# Nanobody design against a pseudouridine synthase RsuA/RluA-like domain-containing protein from Candidatus Magasanikbacteria

Target sequence: MTARALAPELIDRADDFIVINKPAGLLVHPADSSPDEWTLVDWLKEKFPEVADVGDDPTVRPGIVHRLDRDASGLLVVALTQPSFEHLKNQFQSREIEKEYLVLVHGRVERDFGEITLPISRAAHGGRMAAHAIGTADANEAHTEFSVERRFTNATLLRVRIHTGRTHQIRVHLFSMQHPVVGDELYTAKKIGKAFPVAPRLFLHAARLAFTDTQGVRRDYAAPLPPVLSEYLLQLKAVI

Starting nanobody, numbered sequentially along the chain: EVQLVESGGGLVQAGGSLRLSCVASGIIIEFFWMAWYRQPPGNERDWVATIFFWTINYADSVKGRFTVSRDNAKNTLYLQMNSLEPEDTATYYCWDDYKKIWGQGTLVTVSS

Modelled complex:
């Protein structure tokens, strides 16, 4: 049996970068645990062979300046030249990139807005990440901001901005607030009411991406929620 | 089924203002990509503006003069048009990107 290949949607193409909309379930680049799985890198090599020598580690992740979790969806920028790669990498490191997500979490988030700055490192077991007390040695800085878009009876839709891109950052930070992401199979809610609709996937979508290109032009892209997620929201009871 | 009903069009002098409404049913516009388009007489439909949650984009020809807003409680999309010019004369349409549904349109005529 052949594994099903997922393809991203091409949103925009410039001479030295592309912007894509990644589907949920597509890995960005190969992992040691699944070296033969079809990834975004495989698609890039087929559609944009000029990417092959771009990046810090082009044999593994050509053109890749940032990633999304396998089960997340949404916007990514990919560099097609080494100068563009370095330019974009510097913007990510200096926190000049705007990355905004739509995220549905379990429970009612009482504050209208907030931020989480708990450092993150790999947990001891299970492929998980963990958030730690501020000042914990060997944990990586992380910064997540959120605001409430809509409250439902047993869930809250958040607008989330990140200023760092740690592995599972949004999922771990929201879990640490006792509001795990709906559909998350690693960072799970302890109680889910029997009438709560079963989530079709991880409700984590990179909805907006903004950066400055090598010509100095500010680029600003938006992606709608995948229909499966928009339709899921229709099943939820809104709080007036 | 999704229905979009535009209203608020009419005749206005250059320099004037008009506010268009698009009342939606069968869809919760808050969760979907919505847009305004316009069709000038004898021409094709042109994109005017898009709204999706907090993201709003405008065509260059209307930036600074037109404002999109949304009232989620009334499930209504608005287009506030200021500093109107004769070139803004068109039938204005609301668009739902999810089901690919147009409204019936509302005519705006800007006299010089």
């Amino acid at each position: 049996m052949t594994a099903r290949a997922l393809a991203p949607e091409l949103i925009d193409r410039a001479d030295d970068f592309i912007v894509i909309n990644k589907p949920a379930g597509l890995l960005v680049h190969p992992a040691d645990s699944s070296p033969d799985e079809w990834t975004l890198v495989d698609w890039l090599k087929e559609k944009f062979p000029e990417v092959a020598d771009v990046g810090d580690d082009p044999t593994v992740r050509p053109g890749i300046v940032h990633r999304l979790d396998r089960d997340a969806s949404g916007l990514l920028v990919v560099a097609l030249t080494q100068p563009s790669f370095e330019h974009l990498k510097n913007q990510f490191q200096s926190r000049e990139i705007e990355k905004e997500y739509l995220v549905l979490v379990h429970g009612r988030v009482e504050r209208d807005f907030g931020e989480i700055t708990l450092p993150i490192s790999r947990a001891a077991h299970g492929g998980r990440m963990a958030a730690h007390a501020i000042g914990t040695a060997d944990a990586n800085e992380a910064h997540t901001e959120f605001s409430v878009e809509r409250r439902f009876t047993n869930a809250t839709l958040l607008r989330v901005r990140i200023h760092t891109g740690r592995t599972h950052q949004i999922r771990v930070h929201l879990f640490s607030m006792q509001h795990p992401v709906v559909g998350d199979e690693l960072y799970t809610a302890k109680k889910i009411g029997k009438a709560f609709p079963v989530a079709p996937r991880l409700f984590l979508h990179a909805a907006r991406l903004a950066f400055t290109d090598t010509q100095g032009v500010r680029r600003d892209y938006a992606a709608p929620l995948p229909p499966v997620l928009s339709e899921y929201l229709l099943q939820l009871k809104a709080v007036i | 089924e999704v229905q979009l009903v535009e209203s608020g069009g009419g005749l206005v002098q250059a320099g004037g203002s008009l506010r268009l409404s698009c009342v939606a049913s069968g869809i919760i516009i808050e969760f979907f990509w919505m847009a305004w388009y316009r069709q000038p007489p004898g021409n094709e439909r042109d994109w005017v503006a898009t709204i999706f949650f907090w993201t709003i984009n405008y065509a260059d020809s209307v930036k600074g003069r037109f404002t999109v807003s949304r009232d989620n409680a009334k499930n209504t999309l608005y287009l506030q048009m200021n500093s109107l010019e004769p070139e803004d004369t068109a039938t204005y349409y609301c668009w739902d990107d999810y089901k690919k549904i147009w409204g019936q349109g509302t005519l705006v005529t800007v006299s010089s």

All structures and binding effects here are computed predictions, with no laboratory measurements behind them.

## The CDR loops at the target's strands and helix

Problem: Binder F53, in CDR2, rests against target L102, L157 and L225. What does F53G do?

Solution: It greatly underperforms the starting design in silico. The complex cannot be modelled reliably, probably because glycine leaves this hydrophobic patch uncovered.

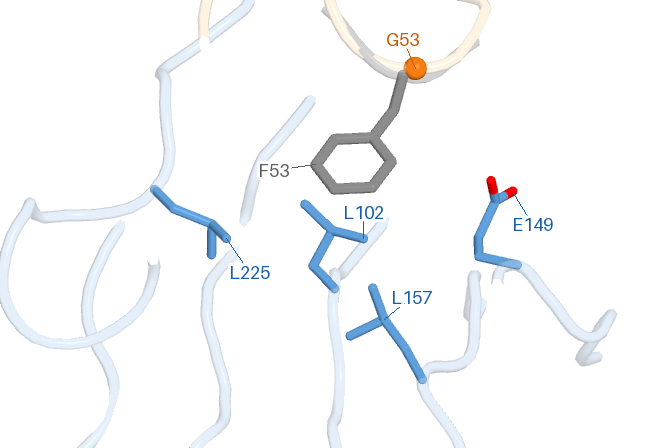
F53G overlaid on the earlier pose near target L102, L157 and L225, with the old side chain gray, the new orange and the target blue. Only one of the repeated predictions is pictured each time, with dashes for its possible hydrogen bonds; the text goes by what most predictions agree on, which may be fewer bonds.

Problem: Binder F31, in CDR1, contacts target F152, L233 and L234 and hydrogen-bonds through backbone to S230. How does F31S fare?

Solution: It ranks far lower, and its placement is uncertain. Small, polar serine likely cannot replace a ring among these nonpolar residues.

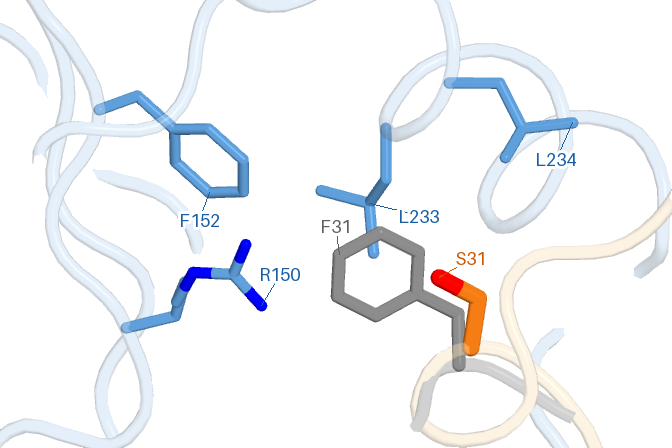
F31S overlaid on the earlier pose near target F152, L233 and L234.

Problem: Binder E30 forms a salt bridge with target R150. What follows from E30D?

Solution: The predicted effect is strongly negative, and no dependable complex emerges. Aspartate keeps the charge but may be too short to reach the arginine.

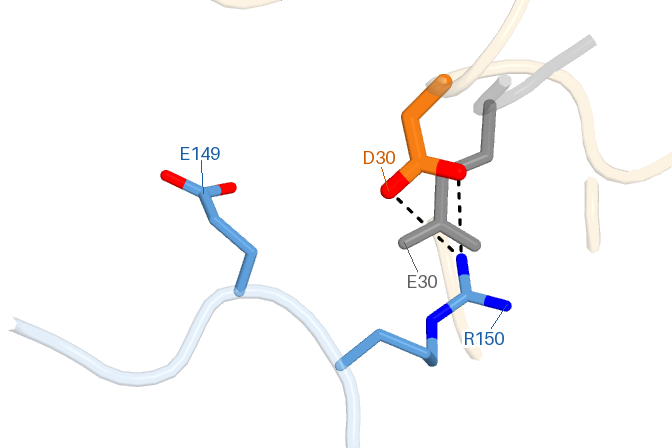
E30D beside target E149 and R150.

Problem: F53Y adds a hydroxyl to the binder ring facing target L102, L157 and L225. How does it compare?

Solution: It is far inferior by the score, with no trustworthy binding mode. The patch may lack room or a polar partner for the hydroxyl.

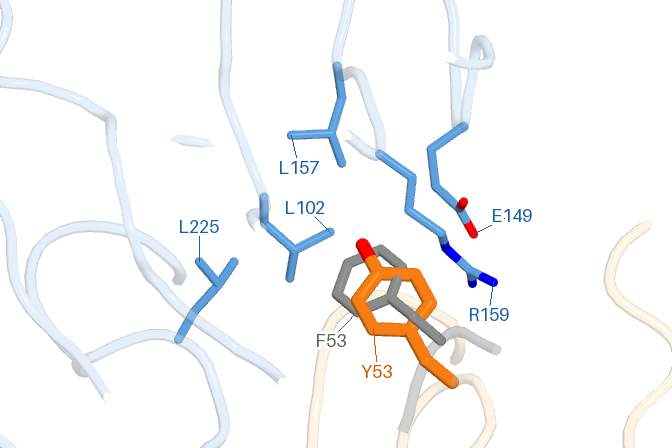
F53Y near target L102, L157 and L225.

Problem: F31W enlarges the binder ring against target F152, L233 and L234. What is the result?

Solution: The design ranks much lower and cannot be docked with confidence. Since serine also fares poorly, the site seems to suit phenylalanine's size and shape.

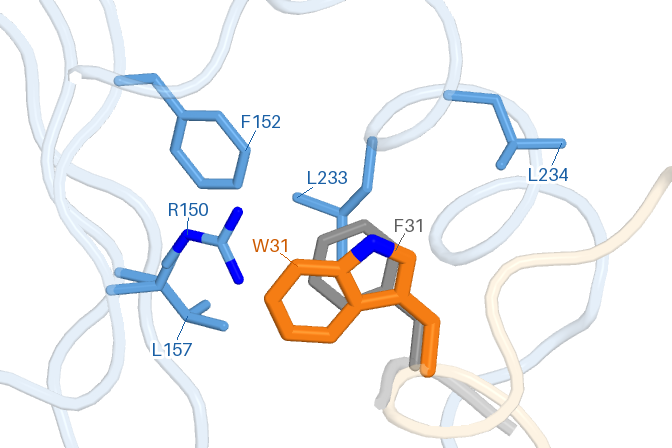
F31W near target F152, L233 and L234.

Problem: Binder W54 hydrogen-bonds to target E100 and lies against L102, E149 and R159. Binder Y98, in CDR3, hydrogen-bonds to target E231. What does W54V/Y98K do?

Solution: The pair underperforms badly in silico, so the starting design remains the current lead. The pose is unresolved. Valine lacks tryptophan's broad surface and hydrogen-bond donor, but either change could be responsible.

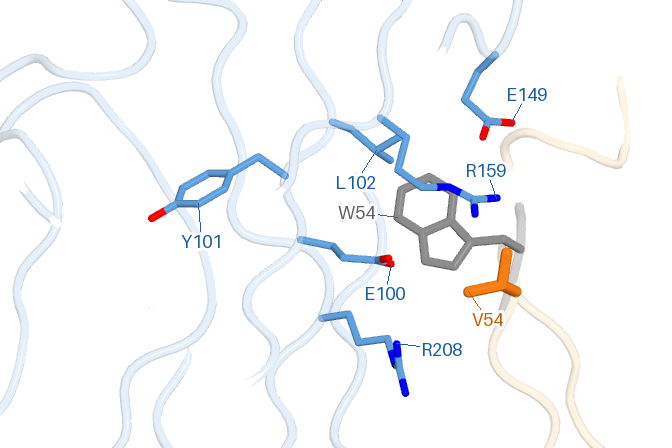
W54V near target E100, L102, E149 and R159.

## Around target A222 and P224

Problem: Binder W33 lies along target A222, A223 and P224. How does W33A rank?

Solution: It ranks higher and becomes the current lead. Alanine touches only P224. Lost contacts do not explain a gain, though the bulky ring may have hindered the neighbouring loops from settling.

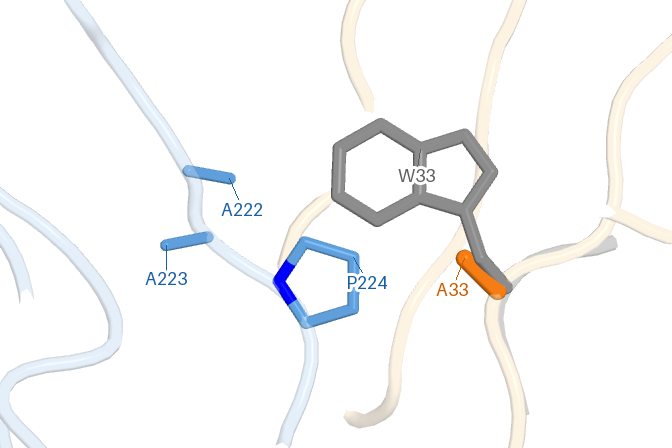
W33A beside target A222, A223 and P224.

Problem: Binder T55 touches target R208 and A222. What is the effect of T55I?

Solution: The predicted effect is positive, and I55 joins A33 in the current lead. Isoleucine contacts A207 and R208. Its larger nonpolar surface plausibly suits the alanine and the arginine's hydrocarbon stem.

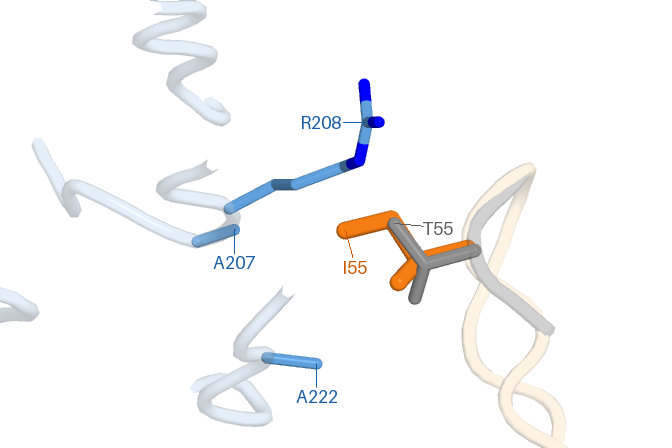
T55I among target A207, R208 and A222.

## The helix face and the leucine patch

Problem: Binder I28 touches target L234, and binder F32 covers S230 and L234. How does I28Y/F32G perform?

Solution: It is far inferior to the current lead by the score, and its position on the target is unclear. Glycine may uncover the helix, or tyrosine may crowd it; this design cannot separate the two.

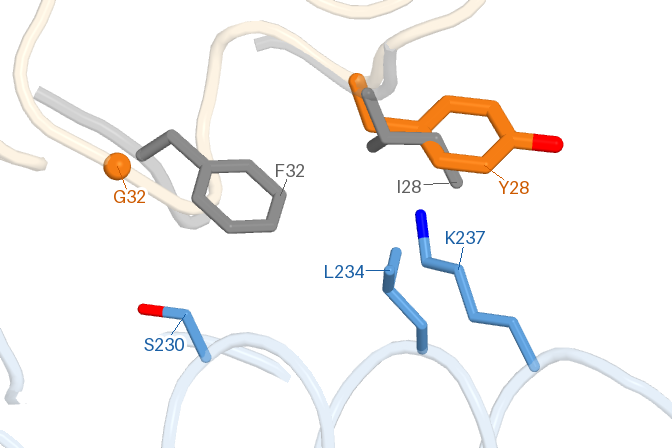
I28Y/F32G overlaid on the earlier pose near target S230, L234 and K237.

Problem: In the current lead, binder F53 meets target L102, E149 and L157. What happens with F53V?

Solution: The design ranks far lower. Valine keeps L102 and E149 but loses L157. Binder F31 also loses target L234, and binder E30 sits near the like-charged target E149. Hydrophobicity alone seems insufficient without the ring's reach.

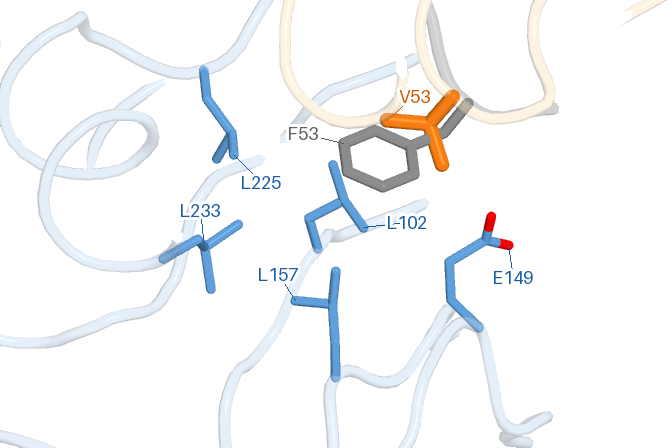
F53V near target L102, E149 and L157.

Problem: Binder A33 touches target P224. What does A33P bring?

Solution: The predicted effect is neutral, so A33 stays. Proline keeps the same contact, suggesting that either compact side chain fits.

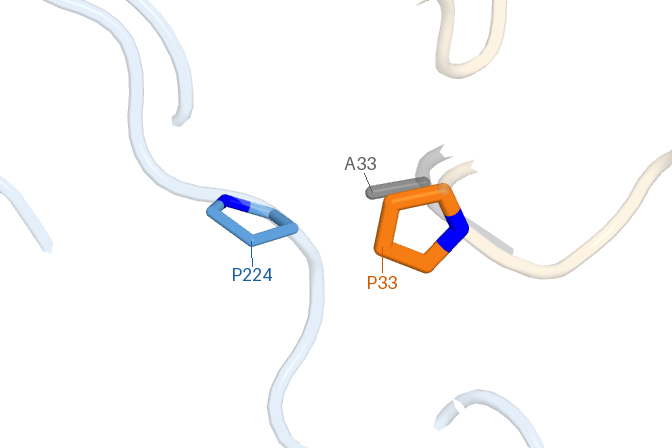
A33P beside target P224.

## The P224 loop and its surroundings

Problem: Binder F52 contacts target L102, P224 and L225, while binder I55 meets A207 and R208. How does F52D/I55V fare?

Solution: It greatly underperforms in silico. Aspartate keeps P224 and hydrogen-bonds to the L225 backbone but loses L102. Valine trades A207 for A222. A charge on this nonpolar surface may be costly, although neither change is isolated.

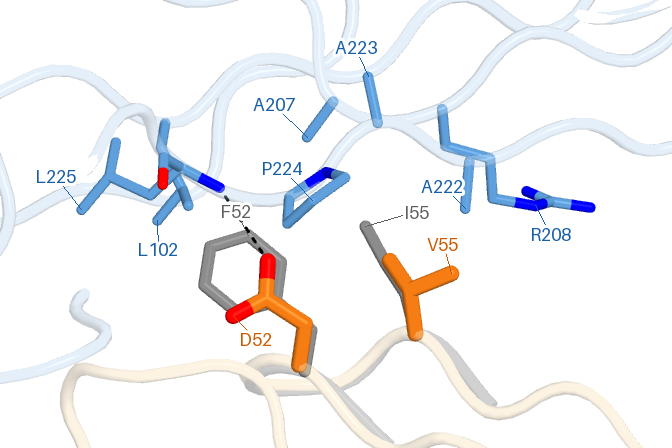
F52D/I55V near target L102, A207, R208, P224 and L225.

Problem: Binder Y98 lies against target P227 and E231, hydrogen-bonding to the latter. What does Y98F do?

Solution: It ranks lower than the current lead. The ring still touches both residues, so the missing hydrogen bond is the likely cost.

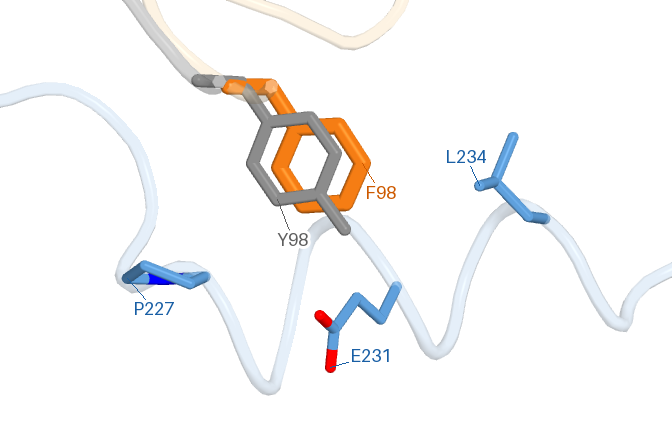
Y98F beside target P227 and E231.

Problem: F52P replaces the binder ring that meets target L102, P224 and L225. How does it score?

Solution: It is markedly inferior. Proline retains only P224, and binder I55 shifts from target A207 to A222. Both replacements for F52 lose L102, suggesting that a large nonpolar side chain is needed here.

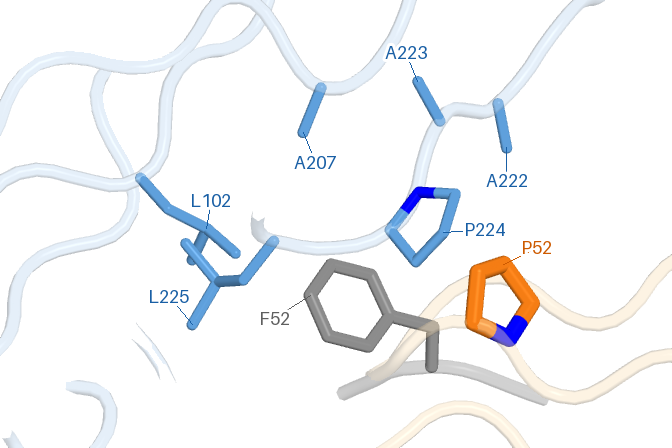
F52P near target L102, P224 and L225.

## From the helix across to the strands

Problem: Binder F32 covers target S230 and L234. What comes of F32S?

Solution: The predicted effect is negative. Serine makes no lasting contact with the target, so the ring probably contributes by covering the helix surface.

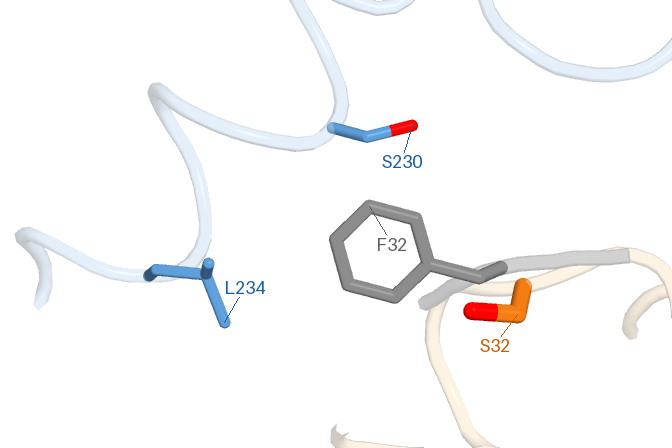
F32S beside target S230 and L234.

Problem: Binder E30 pairs with target R150, and binder F53 contacts L102, E149 and L157. Where does E30W/F53R rank?

Solution: It falls far below the current lead, with no reliable model of the complex. Tryptophan cannot form the salt bridge, and arginine brings charge to the leucines. Either could be the cause.

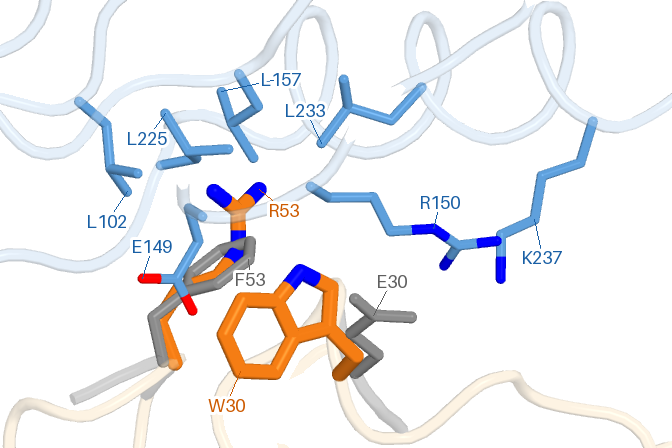
E30W/F53R overlaid on the earlier pose near target L102, E149, R150 and L157.

Problem: Binder I28 touches target L234, and binder N57 only grazes D220 and A222. What does I28D/N57M do?

Solution: It outperforms the current lead in silico, and both changes are kept. Aspartate holds L234 and adds a salt bridge to K237, methionine settles against D220 and A222, and binder F31 gains side contact with target S230. The charge pairing and the fuller packing may each help, but their shares are unknown.

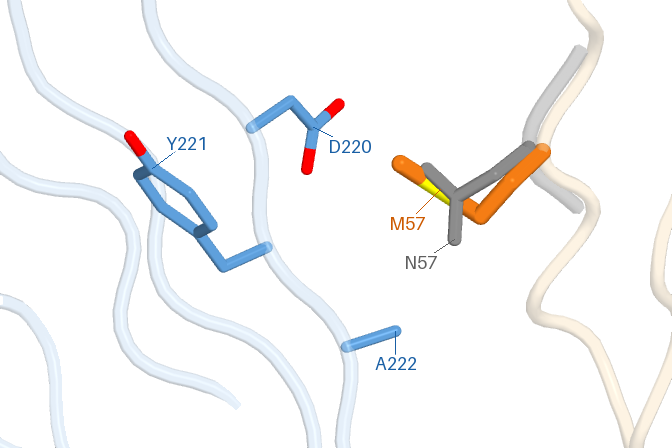
N57M beside target D220, Y221 and A222.

## The complete interface

The best design carries I28D/W33A/T55I/N57M. It ranks far higher than the start, and its interface is predicted with confidence.

Final sequence: EVQLVESGGGLVQAGGSLRLSCVASGIDIEFFAMAWYRQPPGNERDWVATIFFWIIMYADSVKGRFTVSRDNAKNTLYLQMNSLEPEDTATYYCWDDYKKIWGQGTLVTVSS

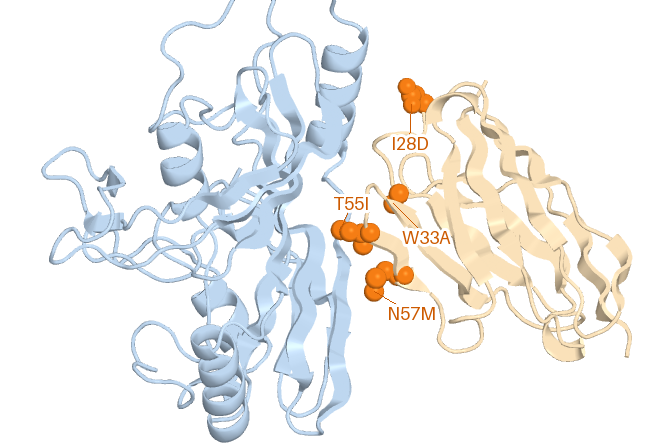
The final complex, with the target pale blue, the binder pale orange and the changed side chains as orange spheres.

The predictions favor a core of binder phenylalanines. F31 sits against target F152, L233 and L234, and F53 against L102, L157 and L225. F52 lies along A222 to P224 in the final model, while F32 covers S230 and L234.

Around this core, they favor matched polar partners: binder E30 with target R150 and, in the final model, K237, and binder Y98 with target E231. Binder W54 keeps its hydrogen bond to target E100, though it is never changed alone. Position 33 prefers a compact residue, and position 55 favors isoleucine beside target A207 and R208. D28 near target K237 and M57 near D220 and A222 are supported only as a pair.

The changes to avoid, by these predictions, are shrinking the core rings, enlarging F31, adding a hydroxyl to F53, shortening E30 and removing the hydroxyl of Y98.